Changing a nanobody against a Bifidobacterium transcriptional regulator

The target was a transcriptional regulator from Bifidobacterium crudilactis, possibly one domain of it: MTSSEDYVTYVMDQARGPWALRQRKMFGDFMVYVNDRPILLLCDDQTFVKIVPQLDGLMKDAACAAPYAGAKKHYILDVDDAEHVRRVLSVLEPITPLPKARKRRT

The starting nanobody, numbered sequentially rather than by an antibody scheme: QVQLVESGGGLVQAGDSLRVSCAGSGFDVDLATNGWFRQAPGKEREFVASIDIFVDIEYADSVRGRFTISRDNAESMMYLQMNSLKPEDTAVYYCAAALRIPSNPRVPSYYSYWGQGTQVTVSS

Predicted structure:
Amino acid sequence: MTSSEDYVTYVMDQARGPWALRQRKMFGDFMVYVNDRPILLLCDDQTFVKIVPQLDGLMKDAACAAPYAGAKKHYILDVDDAEHVRRVLSVLEPITPLPKARKRRT
Amino acid sequence: QVQLVESGGGLVQAGDSLRVSCAGSGFDVDLATNGWFRQAPGKEREFVASIDIFVDIEYADSVRGRFTISRDNAESMMYLQMNSLKPEDTAVYYCAAALRIPSNPRVPSYYSYWGQGTQVTVSS
Repeated sequence: MTSSEDYVTYVMDQARGPWALRQRKMFGDFMVYVNDRPILLLCDDQTFVKIVPQLDGLMKDAACAAPYAGAKKHYILDVDDAEHVRRVLSVLEPITPLPKARKRRT
Repeated sequence: QVQLVESGGGLVQAGDSLRVSCAGSGFDVDLATNGWFRQAPGKEREFVASIDIFVDIEYADSVRGRFTISRDNAESMMYLQMNSLKPEDTAVYYCAAALRIPSNPRVPSYYSYWGQGTQVTVSS
């Protein structure tokens, strides 16, 4: 239990860059947001990012796996390589939608 | 305790628009895969639309271009905007949630939580 929270802290440290980071707990998992965009899924002390063509080069040697049974396959991110993590986040941040459209009230 | 409650169904004419809503409690709606399904009398429940935790959206071919799924985590709401309604859209509409990322969001068995449904009736 405590090792999963230690893992989230480690991943957040490795993902530091010119963006705001925050995390939210899910049932047994964590989502890490980069500038409010949901990008890193942390499950069983592994870090997953979605498979998109924009990552083909950066992730050409990465393992792919489903984070849990019945899930879509994702790239497994090597969080021990902070420069690699920052490069991946630089690609994903501008192409990942915000969770909701801006709502205007008058 | 996760709960989903649909609202906004009703009787409309063909060509009309209608927005159905789903109130979620016990979870954050943007941290789940949210789905809309529908079931007409005597038919199997069919997929309508989904949006996952990465904001990836899918639609059934029969509704693409007419229906729009959205959500608002601050209000704990999921929405289905239905435009250009047809009599064949008549069904009970169900809101569903999966607290994971299903490999196929079109399959009802991947969703653990369901609302009771709201009736949409489209007369010709």

Nothing was measured in a lab, and every structure and outcome here came from a computer prediction.

The first variant carried I53L in the nanobody's CDR2, where Ile53 rested against the target's Met26 and Met31. The modelled interface was essentially unchanged, so the starting design remained the incumbent, the best so far. Leucine kept only the Met31 contact, which suggested some tolerance among nonpolar side chains.

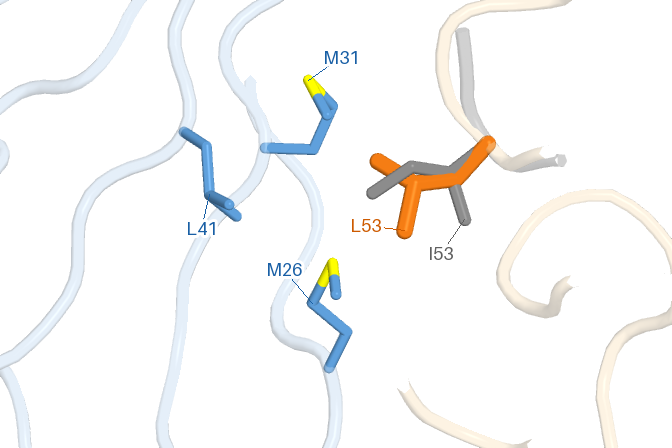
I53L beside target Met26, Met31 and Leu41, with the old side chain gray, the new one orange and target residues blue. Throughout, dashed lines are the polar contacts of just the one model drawn; the text follows the consensus of the predictions, so the two can differ.

D30Q replaced a CDR1 aspartate that formed a salt bridge with the target's Arg24. This variant was a poorer predicted binder and could not be placed on the target with confidence. Glutamine is uncharged, so losing the attraction to Arg24 was a plausible cause.

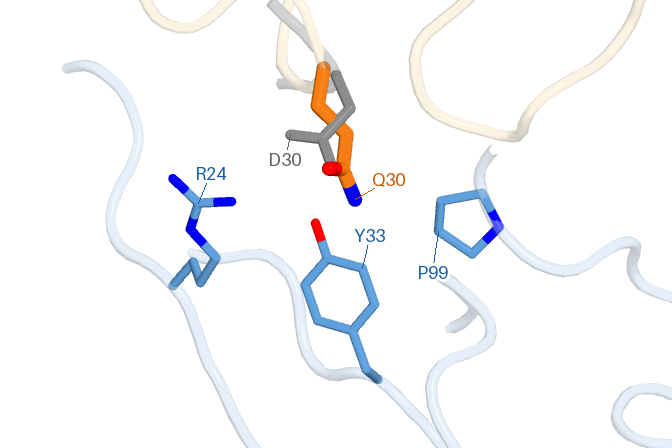
D30Q with target Arg24, Tyr33 and Pro99.

I53V/S103I changed both the residue lying against the two target methionines and CDR3's Ser103, whose backbone hydrogen-bonded to that of target Gly70. The pair came out about level with the incumbent. Valine still reached both methionines, while Ile103 only grazed Gly70.

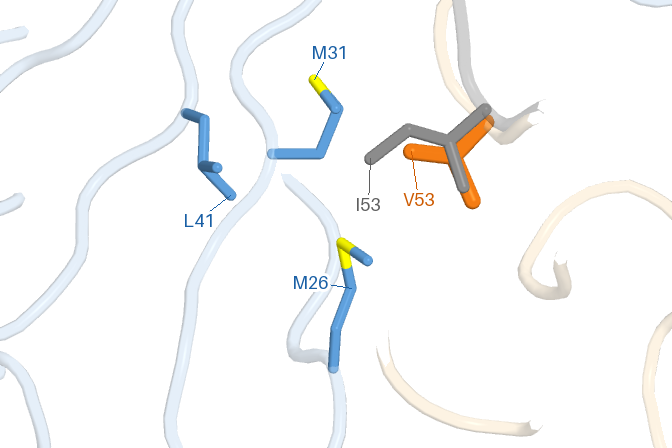
I53V with target Met26, Met31 and Leu41.

In CDR2, D52R/V55D altered Asp52, which lay just within reach of the target's Lys72, and Val55, which leaned on its Pro97. The changes were predicted to destabilize the complex, and no reliable pose emerged. Arginine may have repelled the lysine, or aspartate may have suited the proline surface poorly, but the two effects could not be separated.

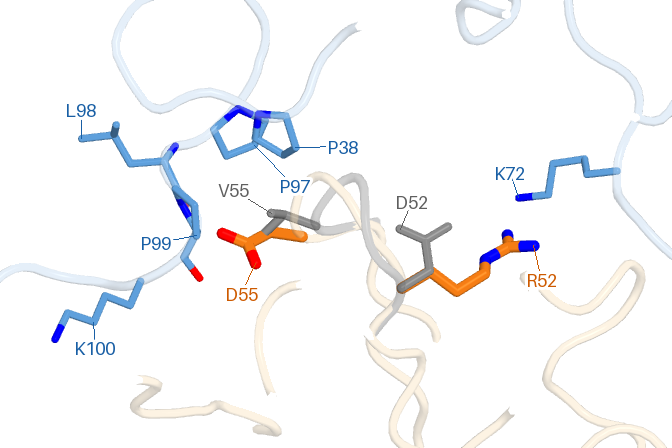
D52R/V55D laid onto the incumbent's pose, with target Pro38, Lys72, Pro97 and Pro99.

S103V, by itself, changed the serine bonded to the backbone of target Gly70. It made no clear difference to the score. Valine preserved the bond and added packing against Gly70 and Ala71. A hydrogen bond between backbones needs no particular side chain, which probably explained the tolerance.

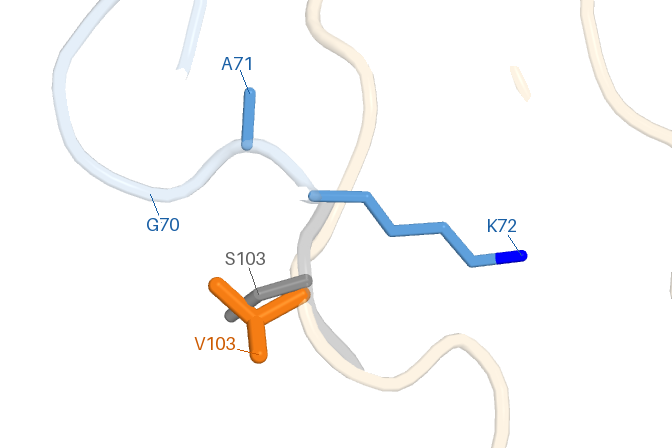
S103V with target Gly70, Ala71 and Lys72.

D52S/I101F removed the acid near the target's Lys72 and replaced CDR3's Ile101, which hydrogen-bonded through its backbone to target Tyr68. The variant was inferior by the score, and its placement was uncertain. The missing charge, the bulkier ring or both could have been responsible.

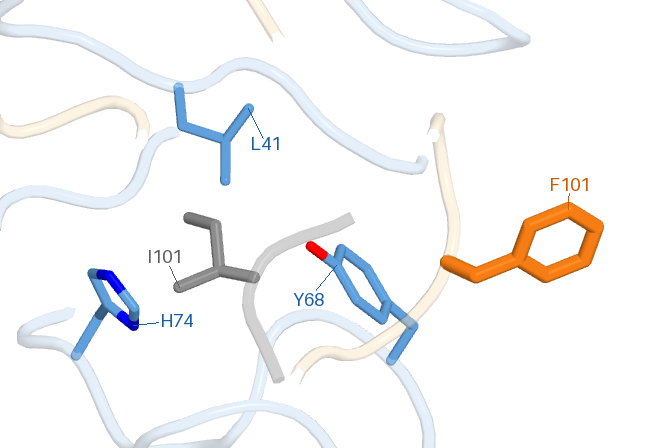
I101F laid onto the incumbent's pose, with target Leu41, Tyr68 and His74.

V55E put an acid in place of the valine touching target Pro97. Predicted binding stayed about the same. Glutamate extended to Pro38 and Pro99 as well, and the cost of bringing a charge to this nonpolar surface may have cancelled the extra packing.

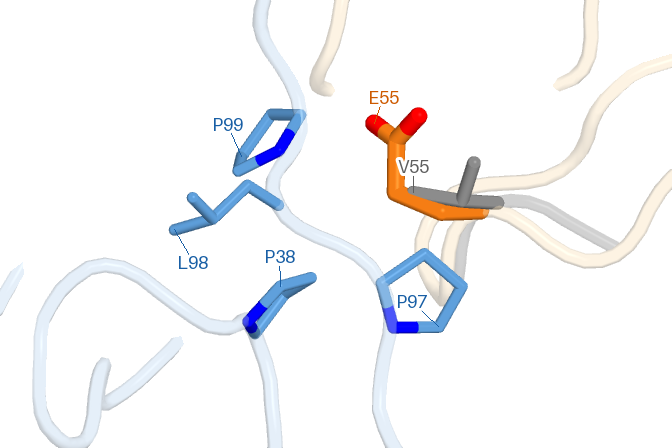
V55E with target Pro38, Pro97, Leu98 and Pro99.

F54L/P102A involved CDR2's Phe54, nestled among the target's Met31, Pro38, Ile39 and His74, and CDR3's Pro102, which brushed target Gly70, Ala71 and Lys72. The modelled interface deteriorated, leaving no trustworthy pose. Leucine might have fitted the pocket less well, or losing proline might have loosened CDR3.

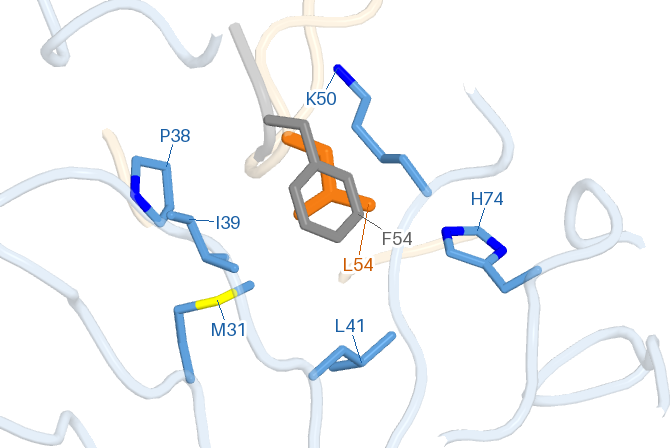
F54L with target Met31, Pro38, Ile39 and His74.

L31D changed a CDR1 leucine that lay against the target's Arg24 and Met26. The result was a better predicted binder and became the incumbent. Asp31 kept contact with Met26 and formed a salt bridge with Arg24, while the neighbouring Asp30 lost its own. The bridge had therefore moved, and position 31 was perhaps the better place from which to meet the arginine.

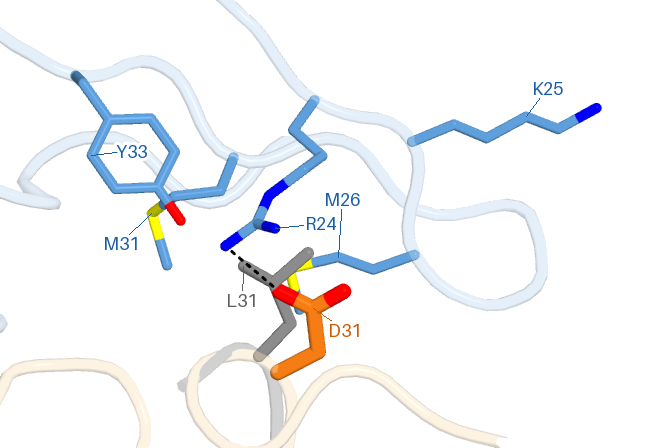
L31D with target Arg24, Lys25 and Met26.

Next came I53L/S103R. In the new incumbent, Ile53 touched the target's Met26, Met31 and Leu41, and Ser103 still bonded to target Gly70. The variant proved inferior by the score. Leu53 no longer reached Leu41, and Arg103 lay against Ala69 and Ala71 without the backbone bond. Since I53L had been neutral earlier, arginine was the likelier culprit, although the background now differed.

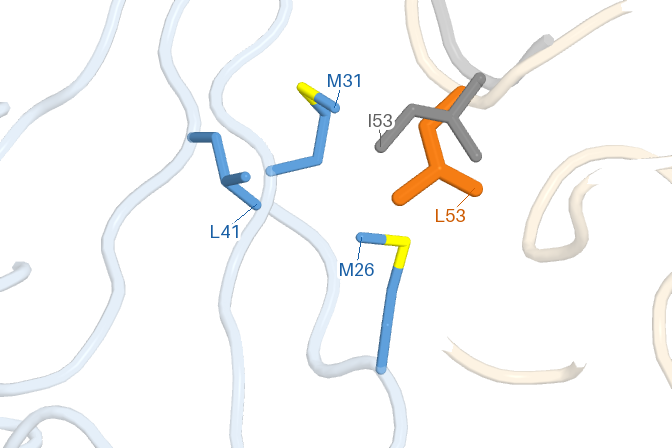
I53L with target Met26, Met31 and Leu41.

R100L replaced the CDR3 arginine that rested on the target's Tyr68. This change was predicted to destabilize the complex. Leucine still touched Tyr68, so the contacts did not explain the loss, though arginine can interact with an aromatic ring through its charge in a way leucine cannot.

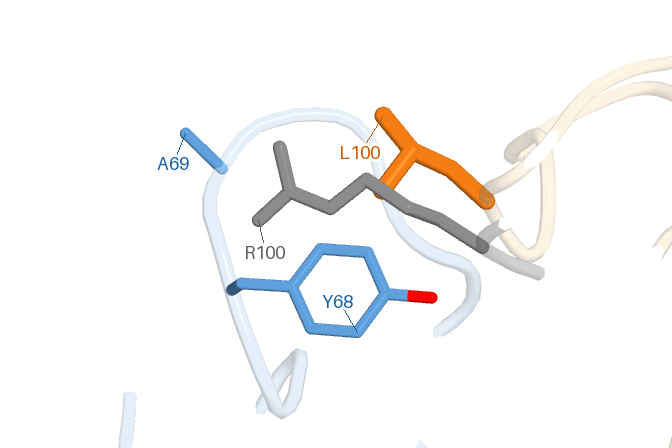
R100L with target Tyr68 and Ala69.

F54G removed the ring that sat against the target's Met31, Ile39 and His74. The modelled interface deteriorated sharply, and the nanobody's position became uncertain. Glycine has no side chain, so it presumably left the pocket empty and made the loop more flexible.

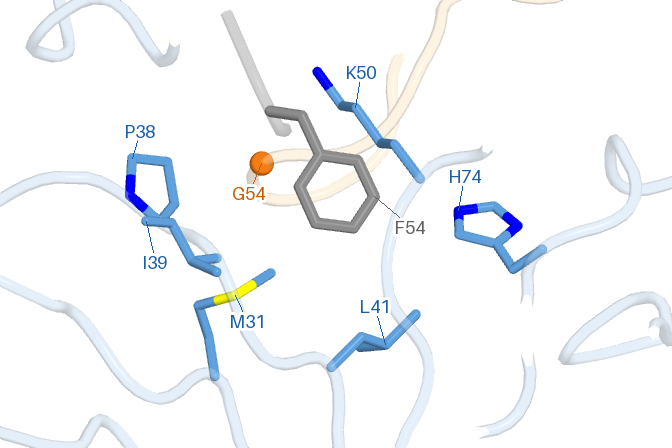
F54G with target Met31, Ile39, Leu41 and His74.

I101V shortened Ile101, which now touched the target's Tyr68 and His74 besides making its backbone bond to Tyr68. The score hardly moved. Valine retained the bond and leaned on Lys72 instead, so a slightly smaller branched side chain seemed sufficient.

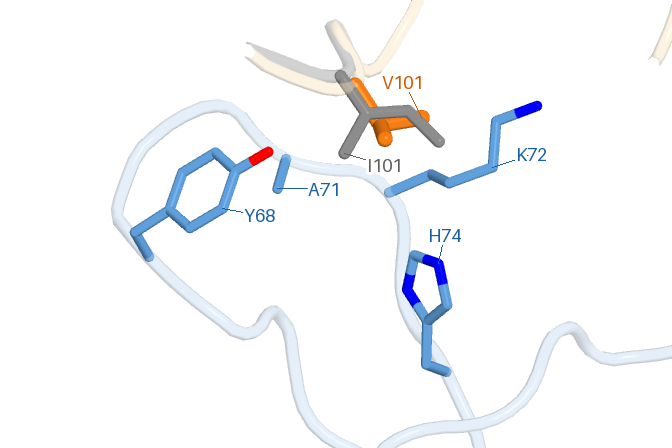
I101V with target Tyr68, Lys72 and His74.

F54M/S103A exchanged the phenylalanine against target Met31, Ile39 and His74, along with the serine bonded to target Gly70. The modelled interface improved greatly, and this variant took over as the incumbent. Met54 touched Met31, Ile39, Leu40, Leu41 and Val49 and made a backbone hydrogen bond to Lys50, while Ala103 kept the bond to Gly70.

The effects spread further. The nanobody's Asp30 gained packing and a backbone bond with target Arg24, and its Asp52 formed a salt bridge with target Lys72. Its Asp31 left Met26, and its Asp56 and Asp72 lost their bridges to target Lys50 and Lys100, respectively. Flexible methionine may have settled into the pocket better than a rigid ring, but neither change was tried alone, so the credit belonged to the pair.

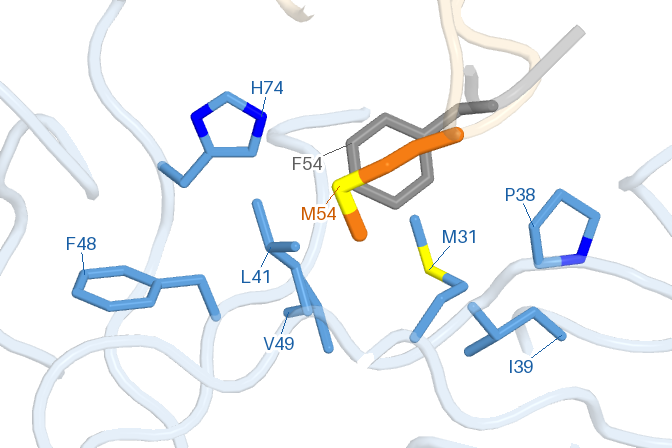
F54M with target Met31, Ile39, Leu41 and Val49.

I53T introduced a hydroxyl group where Ile53 met the target's Met26 and Met31. The variant was a much poorer predicted binder. Threonine touched only Met26, and in CDR1, Asp30 lost its hold on target Arg24 and Asp31 its contact with target Phe27. Valine, of similar shape, had been tolerated in an earlier pair, which pointed to polarity as the problem.

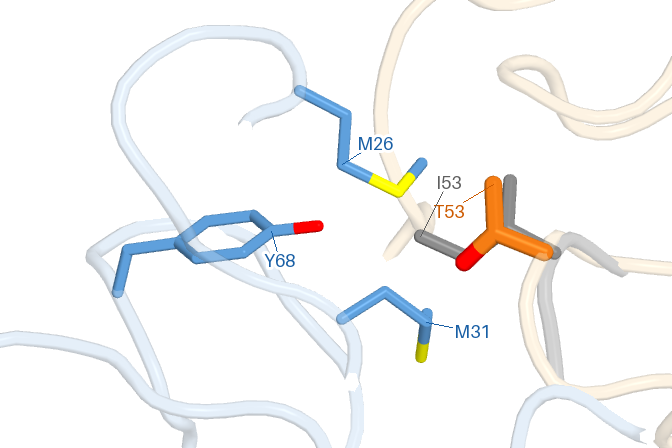
I53T with target Met26, Met31 and Tyr68.

I53P put proline at the same spot against the two methionines. The prediction was about as good as the incumbent's. Proline also touched only Met26, and Asp30 again lost target Arg24. The nanobody's Arg100 left target Phe27, while its Asp31 regained Met26. Because these losses resembled threonine's, the contacts alone did not explain the different outcomes. Proline's nonpolar ring may simply have suited the patch better.

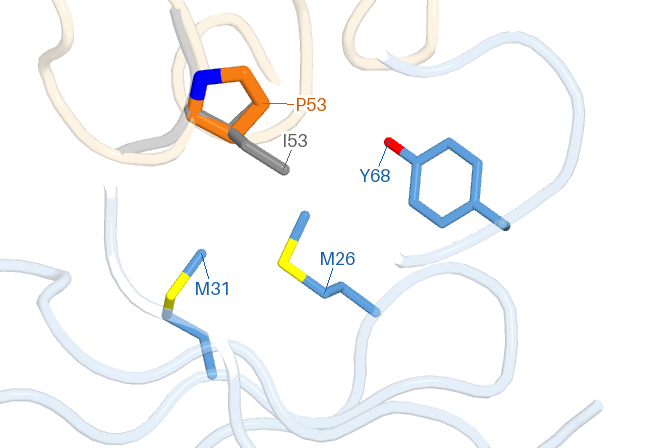
I53P with target Met26, Met31 and Tyr68.

V55S changed a valine that by now touched the target's Pro38, Thr96 and Pro97 and made a backbone bond to Lys50. The modelled interface neither improved nor deteriorated appreciably. Serine lost Thr96 and Lys50 but kept both prolines and hydrogen-bonded to the backbone of Pro97. The nanobody's Ile57 also came to rest on Pro97, and these gains probably offset the losses.

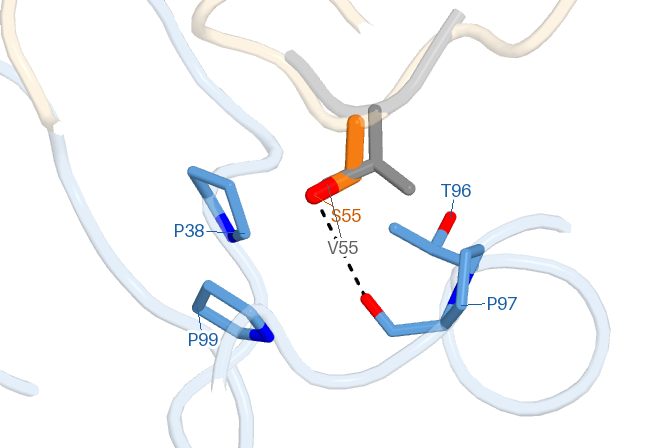
V55S with target Pro38, Thr96 and Pro97.

V55M placed a longer side chain at that position, against the same target Pro38, Thr96 and Pro97. It was predicted to stabilize the complex and became the incumbent. Methionine kept all three contacts and added Pro99, though the backbone bond to Lys50 disappeared. Glutamate had also reached Pro99 in an earlier background without benefit, so the advantage likely came from combining length with nonpolar character.

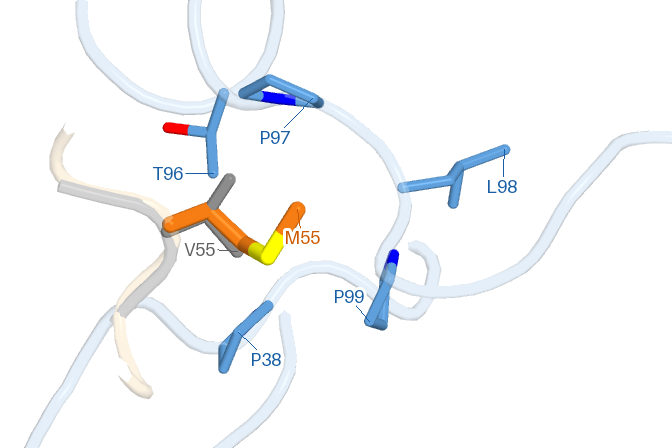
V55M with target Pro38, Thr96, Pro97 and Pro99.

The best design overall carried L31D/F54M/V55M/S103A. It was a far better predicted binder than the start, and its interface was modelled with confidence: QVQLVESGGGLVQAGDSLRVSCAGSGFDVDDATNGWFRQAPGKEREFVASIDIMMDIEYADSVRGRFTISRDNAESMMYLQMNSLKPEDTAVYYCAAALRIPANPRVPSYYSYWGQGTQVTVSS

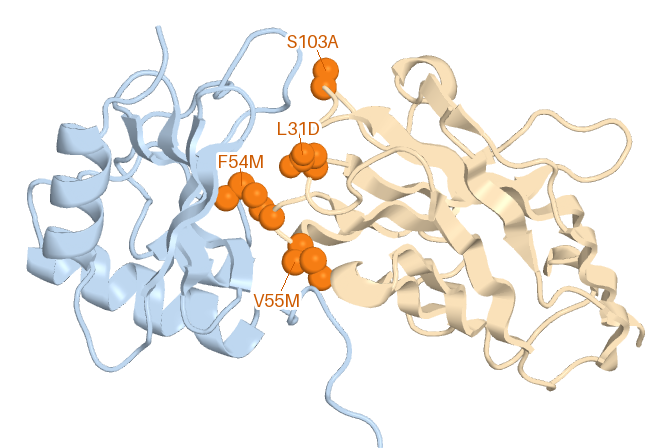
The final complex, with the target pale blue, the nanobody pale orange and the side chains that differ from the start as orange spheres.

For this target, the predictions favored a nonpolar core in CDR2. Position 53 suited a nonpolar side chain against the target's Met26 and Met31. Position 54 needed a substantial hydrophobic one for the pocket formed by Met31, Ile39, Leu40, Leu41 and Val49, and methionine, introduced together with Ala103, did best. Position 55 tolerated polar residues but preferred methionine along the target's Pro38, Thr96, Pro97 and Pro99.

Around that core, the predictions favored acids facing the target's basic residues: Asp30 and Asp31 at Arg24, and Asp52 at Lys72, which the untested Asp56 and Glu58 also bridged. In CDR3 they favored Arg100 against target Phe27 and Tyr68, isoleucine or valine at 101, and a small residue at 103, with the backbone of positions 101 to 103 bonded to target Tyr68, Lys72 and Gly70. The changes to avoid were glycine at 54 and threonine at 53 above all, followed by glutamine at 30 and leucine at 100. Replacing Asp52 and introducing Leu54, Asp55, Phe101, Ala102 or Arg103 were only suspect, because each had been judged alongside another change.